Tuning a nanobody against a fibronectin type III domain-containing protein

The nanobody covered a patch of β-strands and adjoining loops on its target, a fibronectin type III domain-containing protein from Bacteroidota. An exposed phenylalanine offered a surface for packing, accompanied by a pair of neighbouring aspartates and a stretch of polar side chains able to form hydrogen bonds.

Target sequence: MNVPGNNLGLSEVRVFGKGYGEKPSQVKGFDVNRQTDRRDVGFSWKPVKGAQGYNIRWGIAPDKLYQSWLLYEVDDHFMRNLDRDTKYYFTIEAFNENGISEKSEIVEVR

Starting nanobody: DVQLVESGGGVVQPGGSLRLSCVASGYTSSIYGMGWYRQAPGKEREKVAHIWYGGYANYADSAKGRFTISRDESKNTVYLQMNSLRPEDTAAYYCRAGTLDYNGRYWGQGTLVTVSS

Residues are numbered sequentially along each chain, not by an antibody scheme. At the start, the binder's Y32 in CDR1, W52 and Y53 in CDR2, and L100 in CDR3 gathered around target F78. CDR2 also reached target D31, N33 and Q35, while the binder's K47, R96 and R105 supplied positive charge near target D75 and D76.

Every structure and outcome here reflects a computer's prediction of the interface, and none was measured in a laboratory. Each step mutated the working design, the best one so far, and was judged against it.

Step 1. N58→H/R105→K changed a CDR2 asparagine hydrogen-bonded to target D31 and a CDR3 arginine that lay against target V74 and held D76 by its side chain and backbone. The modelled interaction got weaker, and the pair was dropped. H58 kept the D31 bond, but K105 only grazed target Y72 and E73. Losing the salt bridge to D76 probably contributed.

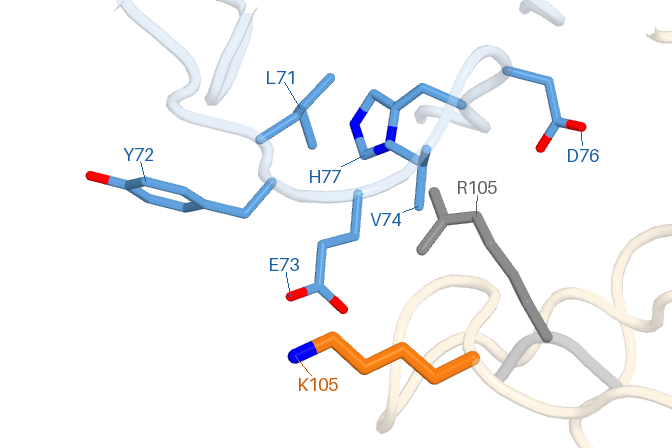
R105→K is shown near target V74 and D76, with the old side chain gray, the new one orange and target residues blue. Only one of the repeated predictions is pictured each time, with dashes for its possible hydrogen bonds; some don't hold up in repeat predictions, and the text doesn't count them.

Step 2. Y32→H/G104→R replaced a tyrosine resting on target F78 and a CDR3 glycine with no lasting contact. This variant came out ahead in the prediction and became the working design. H32 still met F78, and R104 found no steady partner, so the mutated residues' contacts did not explain the gain. Elsewhere, binder R96 added a salt bridge to target D75, which may have helped.

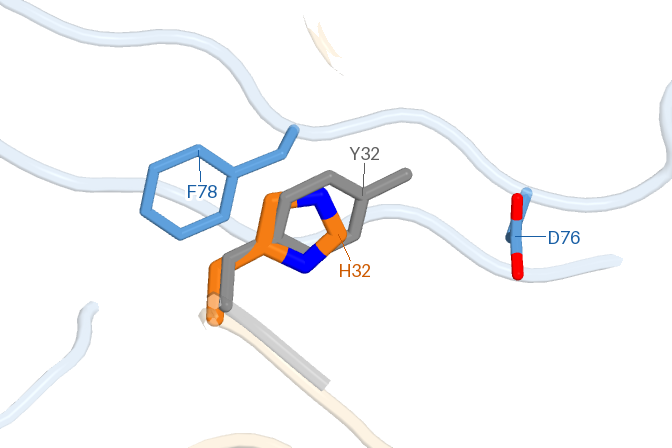
Y32→H is shown beside target D76 and F78.

Step 3. H32→V/W52→H altered the histidine on target F78 and the tryptophan spanning target Q35, G42, F43, D76 and F78. The prediction put it far behind, and it was discarded. V32 still touched F78. H52 bonded to the F43 backbone but no longer reached D76 or F78, suggesting that the smaller ring covered this face less well.

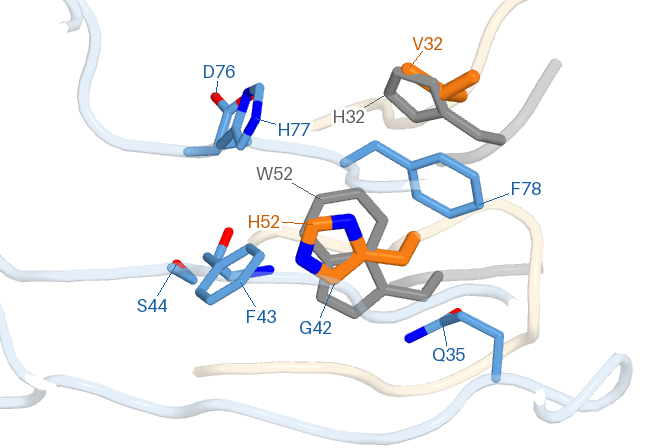
H32→V/W52→H is shown with target Q35, G42, F43 and F78.

Step 4. H32→Y/L100→T restored the original tyrosine where histidine had met target F78, and replaced a leucine lying on target F78 and R80. The modelled interaction grew stronger, and both mutations joined R104 in the working design. The new residues kept the same partners, while binder K47 and Y56 regained hydrogen bonds to target S44 and D31, respectively. Threonine may suit the charged neighbourhood of R80 better than leucine, though its effect was not isolated.

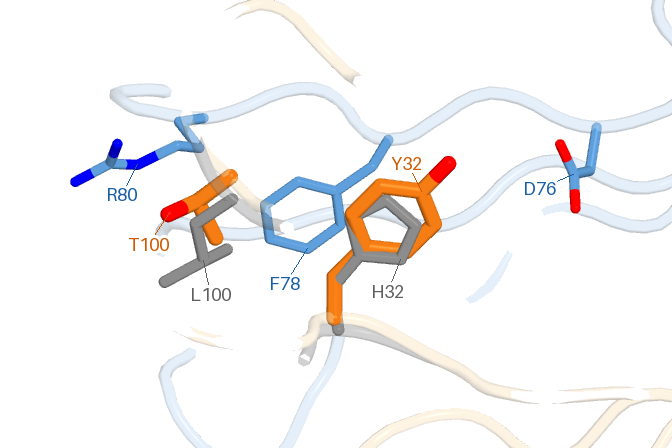
H32→Y/L100→T is shown near target D76, F78 and R80.

Step 5. Y53→S/G54→T changed adjacent CDR2 residues. The tyrosine had lain against target Q35, D40 and F78 and bonded to D40 and the D37 backbone, while the glycine had skimmed target Q35 and T36. A much weaker modelled interaction ruled the pair out. T54 leaned on Q35, but S53 scarcely reached it, so the tyrosine's lost contacts apparently went uncompensated.

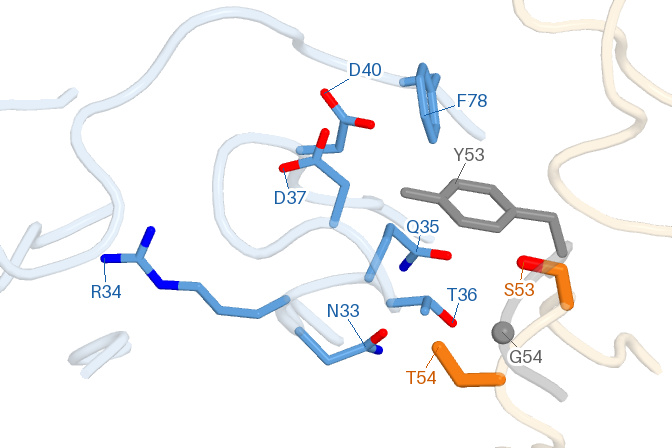
Y53→S/G54→T is shown with target Q35, D37, D40 and F78.

Step 6. Y32→F/G54→T/R105→K altered the tyrosine on target F78, the glycine near target Q35 and T36, and the arginine on target V74 and D76. It came out far behind in the prediction and was set aside. F32 contacted target D76, H77 and F78, K105 preserved the arginine's interactions, and T54 made only glancing contact. Binder W52 lost Q35 and F78 and binder Y53 lost Q35, hinting at a poorly seated CDR2.

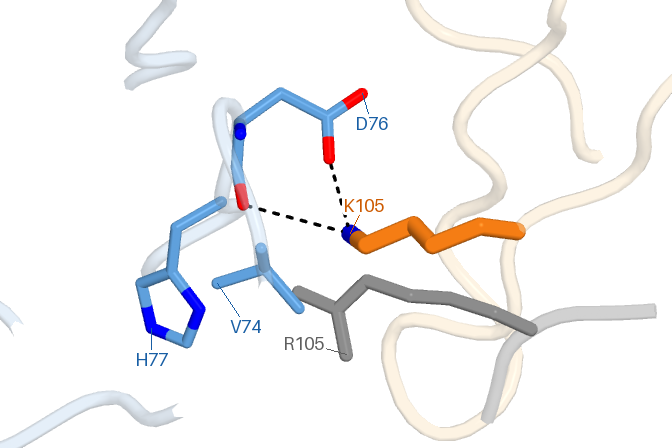
R105→K is shown beside target V74, D76 and H77.

Step 7. Y53→Q/R96→L/R105→N replaced the tyrosine on target Q35, D40 and F78, along with the arginines paired with target D75 and D76. The variant fell far behind in the prediction and was not kept. Its placement on the target was too uncertain for contacts to be read. Removing so much positive charge opposite an acidic patch was a plausible cause.

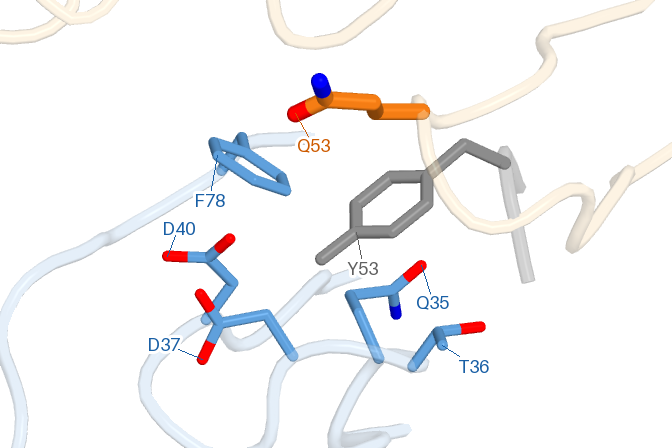
Y53→Q is shown with target Q35, D37, D40 and F78.

Step 8. G33→I/G54→T put branched side chains on a CDR1 glycine without a steady partner and on the glycine skimming target Q35 and T36. The modelled interaction became much weaker, leaving the working design unchanged. I33 only brushed target S44 and D76, and T54 target R34, Q35 and T36. The added bulk may have crowded the existing fit, since binder K47 and W52 lost contacts with little in return.

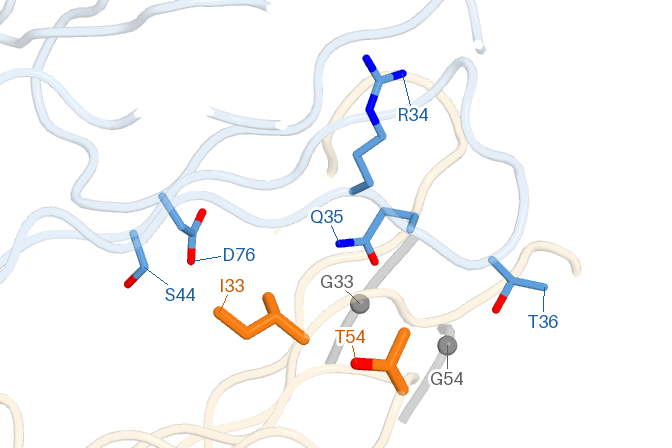
G33→I/G54→T is shown near target Q35, T36, S44 and D76.

Step 9. Y32→W/Y53→H/R105→I changed both tyrosines on target F78, the second also bonded to target D40, and the arginine holding target D76. This combination finished far behind in the prediction and was dropped. W32 reached target R80 as well as F78, but H53 had no stable contact and I105 retained only target V74. The larger ring at 32 probably could not offset the missing polar interactions.

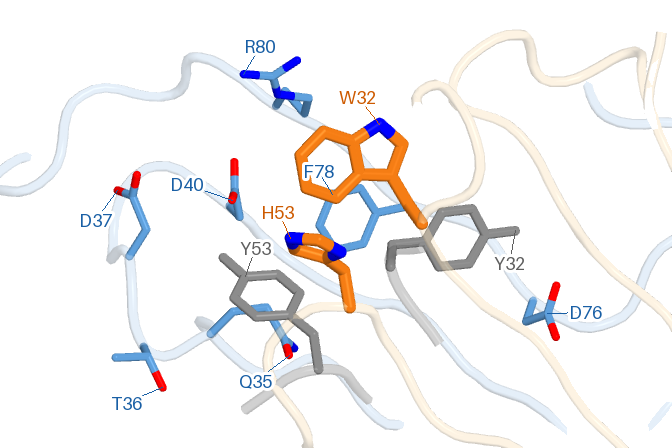
Y32→W/Y53→H is shown with target Q35, D40, F78 and R80.

Step 10. G54→T/Y56→G altered the glycine beside target Q35 and T36 and a CDR2 tyrosine that covered target D31 and N33 and bonded to D31. The modelled interaction weakened, so neither mutation was kept. T54 bonded to N33 and rested on Q35, while G56 made no lasting contact. The threonine's gains seemed too small to cover the losses at binder positions 52, 53 and 56.

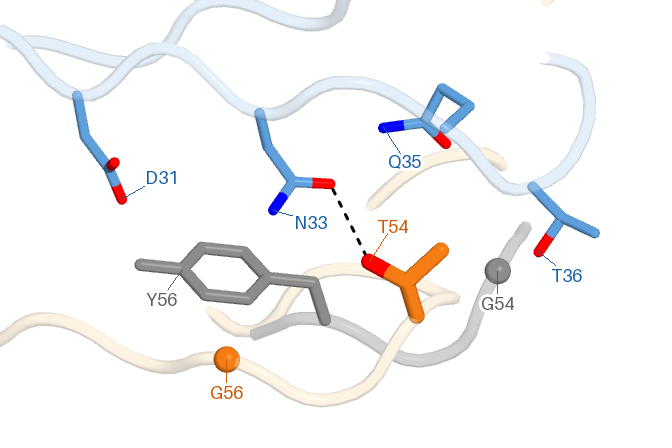
G54→T/Y56→G is shown beside target D31, N33, Q35 and T36.

Step 11. Y53→L/R105→K replaced the tyrosine reaching target Q35, D37, D40 and F78 and the arginine on target V74 and D76. In the prediction it trailed by a wide margin and was discarded. L53 hardly met Q35, and K105 kept the D76 salt bridge without the backbone bond. Leucine cannot reproduce a tyrosine's side-chain hydrogen bonds, which may have accounted for part of the drop.

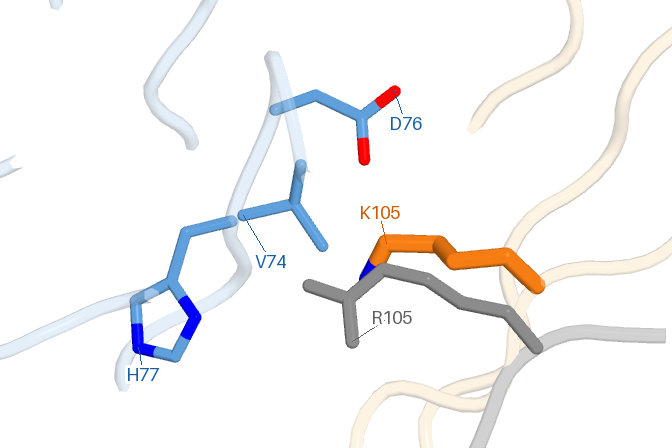
R105→K is shown with target V74, D76 and H77.

Step 12. Y32→L/Y56→D exchanged the tyrosine on target F78 and the one on target D31 and N33. The prediction came out about level, and the working design stayed as it was. The nanobody shifted, with L32 on target F78 and R80 and D56 bonded to target T36. Binder Y102 gained target W69 and H77 as framework contacts with target S44 and D75 were lost, an apparently even trade.

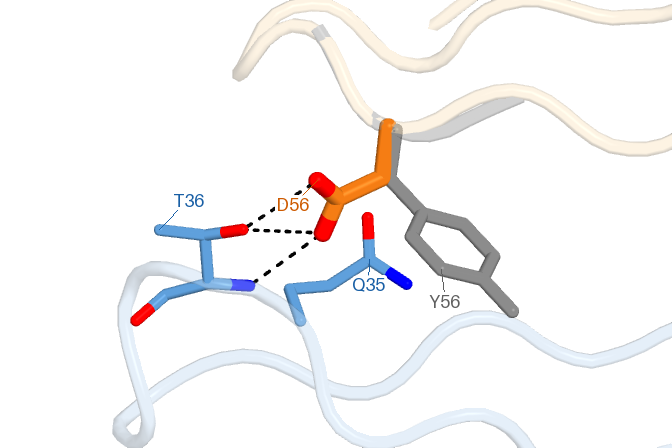
Y56→D is shown near target Q35 and T36, with the old binder laid onto the new pose.

Step 13. G33→I/Y53→S/G54→T changed the partnerless CDR1 glycine, the tyrosine on target Q35, D37, D40 and F78, and the glycine near target Q35 and T36. The modelled interaction got stronger, and all three mutations entered the working design. S53 bonded to Q35 and T54 to target N33. I33 only brushed target S44 and D76, but binder Y32 gained target G42 and H77. Binder W52 again left Q35 and F78, so that loss alone could not explain the earlier setbacks. The same mutations had fared badly without I33 in step 5 and without S53 in step 8. Perhaps shrinking residue 53 made room for a fit that I33 promoted.

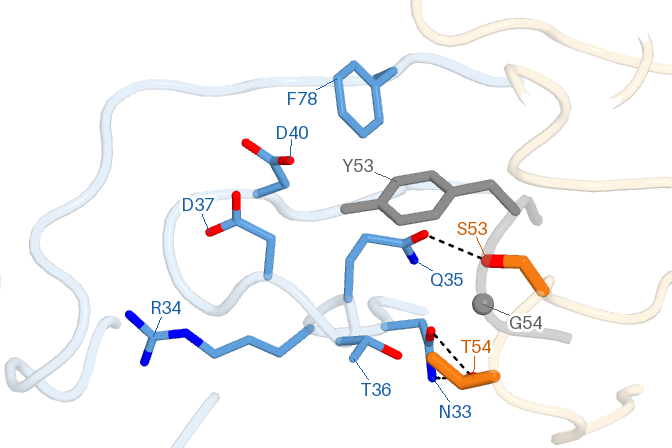
Y53→S/G54→T is shown with target N33, Q35, D40 and F78.

Step 14. Y56→R/R96→Y replaced a tyrosine that by then only grazed target N33 and the arginine bridging target D75 and D76. The pair came out behind in the prediction and was not adopted. R56 formed a salt bridge with target D31 and bonded to target N33 and the V32 backbone, whereas Y96 just skimmed target S44 and D76. The charge pairing lost at 96 likely outweighed those gains.

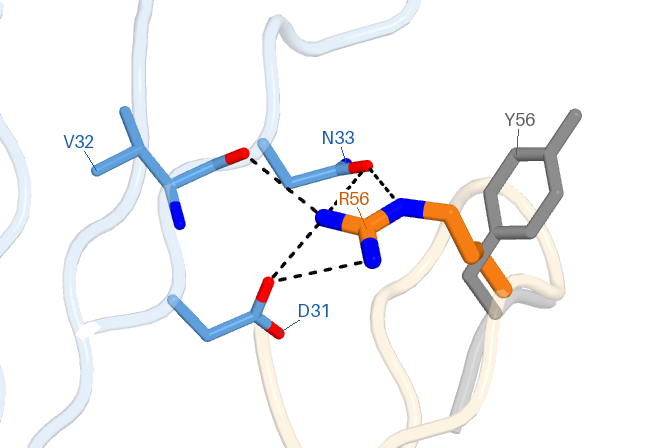
Y56→R is shown beside target D31, V32 and N33.

Step 15. W52→Y/N103→G altered the tryptophan covering target D31, N33, G42, F43 and S44, and a CDR3 asparagine that lay on target H77 and F78 and bonded to the F78 backbone. The modelled interaction was much weaker, and the variant was dropped. Y52 bonded to D31 and the S44 backbone but no longer packed against F43 or S44, and G103 had no steady contact. Either loss of surface could have mattered.

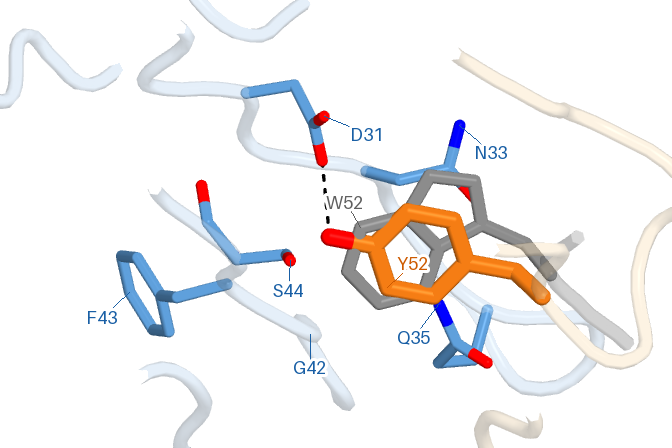
W52→Y is shown with target D31, N33, G42, F43 and S44.

Step 16. T100→V/R105→S changed a threonine that touched target F78 and bonded through its backbone to target R80, plus the arginine on target V74 and D76. The prediction placed it far behind, so the working design stood. V100 kept F78 without the R80 bond, and S105 offered only a hydrogen bond to D76. A short, neutral serine was probably a poor substitute for the salt-bridging arginine.

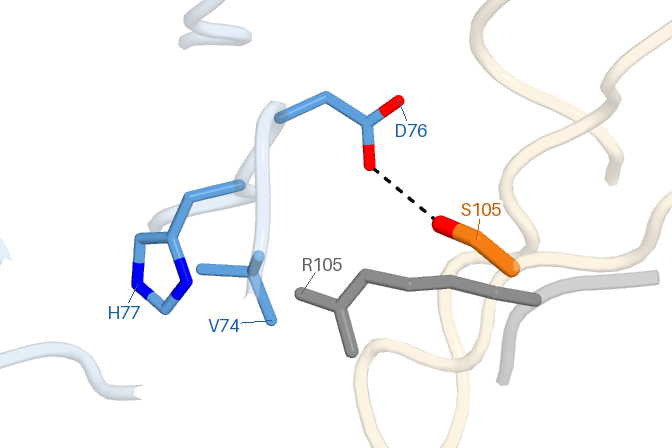
R105→S is shown near target V74, D76 and H77.

Step 17. Y32→V/N103→D replaced residues that both lay against target H77 and F78 and bonded to that strand's backbone, with the tyrosine also touching target G42. The modelled interaction weakened sharply, and the pair was discarded. V32 retained only F78, and D103 had no stable partner. Valine lacks tyrosine's reach and hydroxyl, and aspartate lacks asparagine's hydrogen-bond donor, so both may have loosened the hold on this strand.

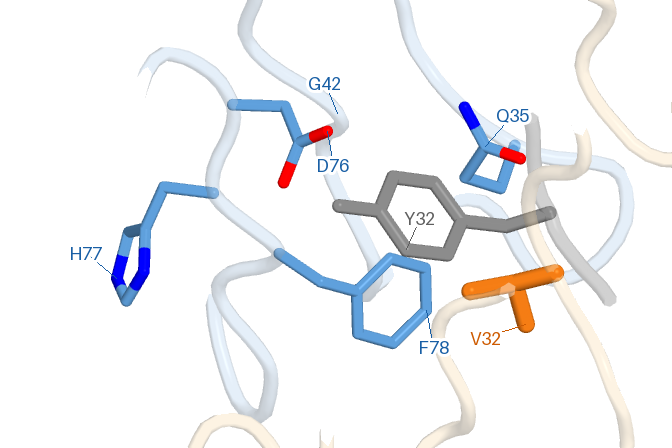
Y32→V is shown with target G42, H77 and F78.

The best design overall came from step 13. It carried G33→I/Y53→S/G54→T/L100→T/G104→R and came out far ahead of the starting nanobody in the prediction, with a confidently modelled interface.

Final nanobody: DVQLVESGGGVVQPGGSLRLSCVASGYTSSIYIMGWYRQAPGKEREKVAHIWSTGYANYADSAKGRFTISRDESKNTVYLQMNSLRPEDTAAYYCRAGTTDYNRRYWGQGTLVTVSS

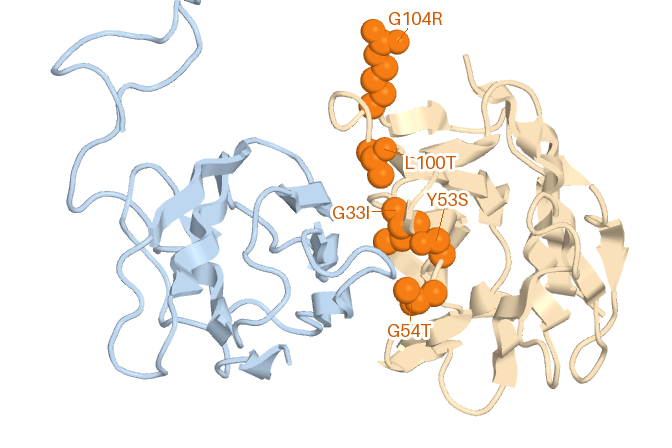
The whole final complex is shown with the target pale blue, the binder pale orange and the side chains that differ from the start as orange spheres.

On this target, the predictions favored positive charge opposite D75 and D76, supplied by binder K47, R96 and R105 and supported by a hydrogen bond from framework Y37. Every variant that replaced R96 or R105 fell behind, even with lysine at 105, although other mutations always came along. Around target H77, F78 and R80, they favored residues that could both pack and hydrogen-bond: the binder's aromatic Y32, small polar T100 and neutral amide N103.

Across target D31, N33, Q35 and G42 to S44, the preferred binder offered a broad tryptophan at 52, a hydrogen-bonding histidine at 50, and small hydroxyl-bearing residues at 53 and 54, together with isoleucine at 33. The predictions argued against stripping the charge facing the aspartates, shrinking W52, giving up the bonds to the target's F78 backbone, or introducing only part of the I33, S53 and T54 combination.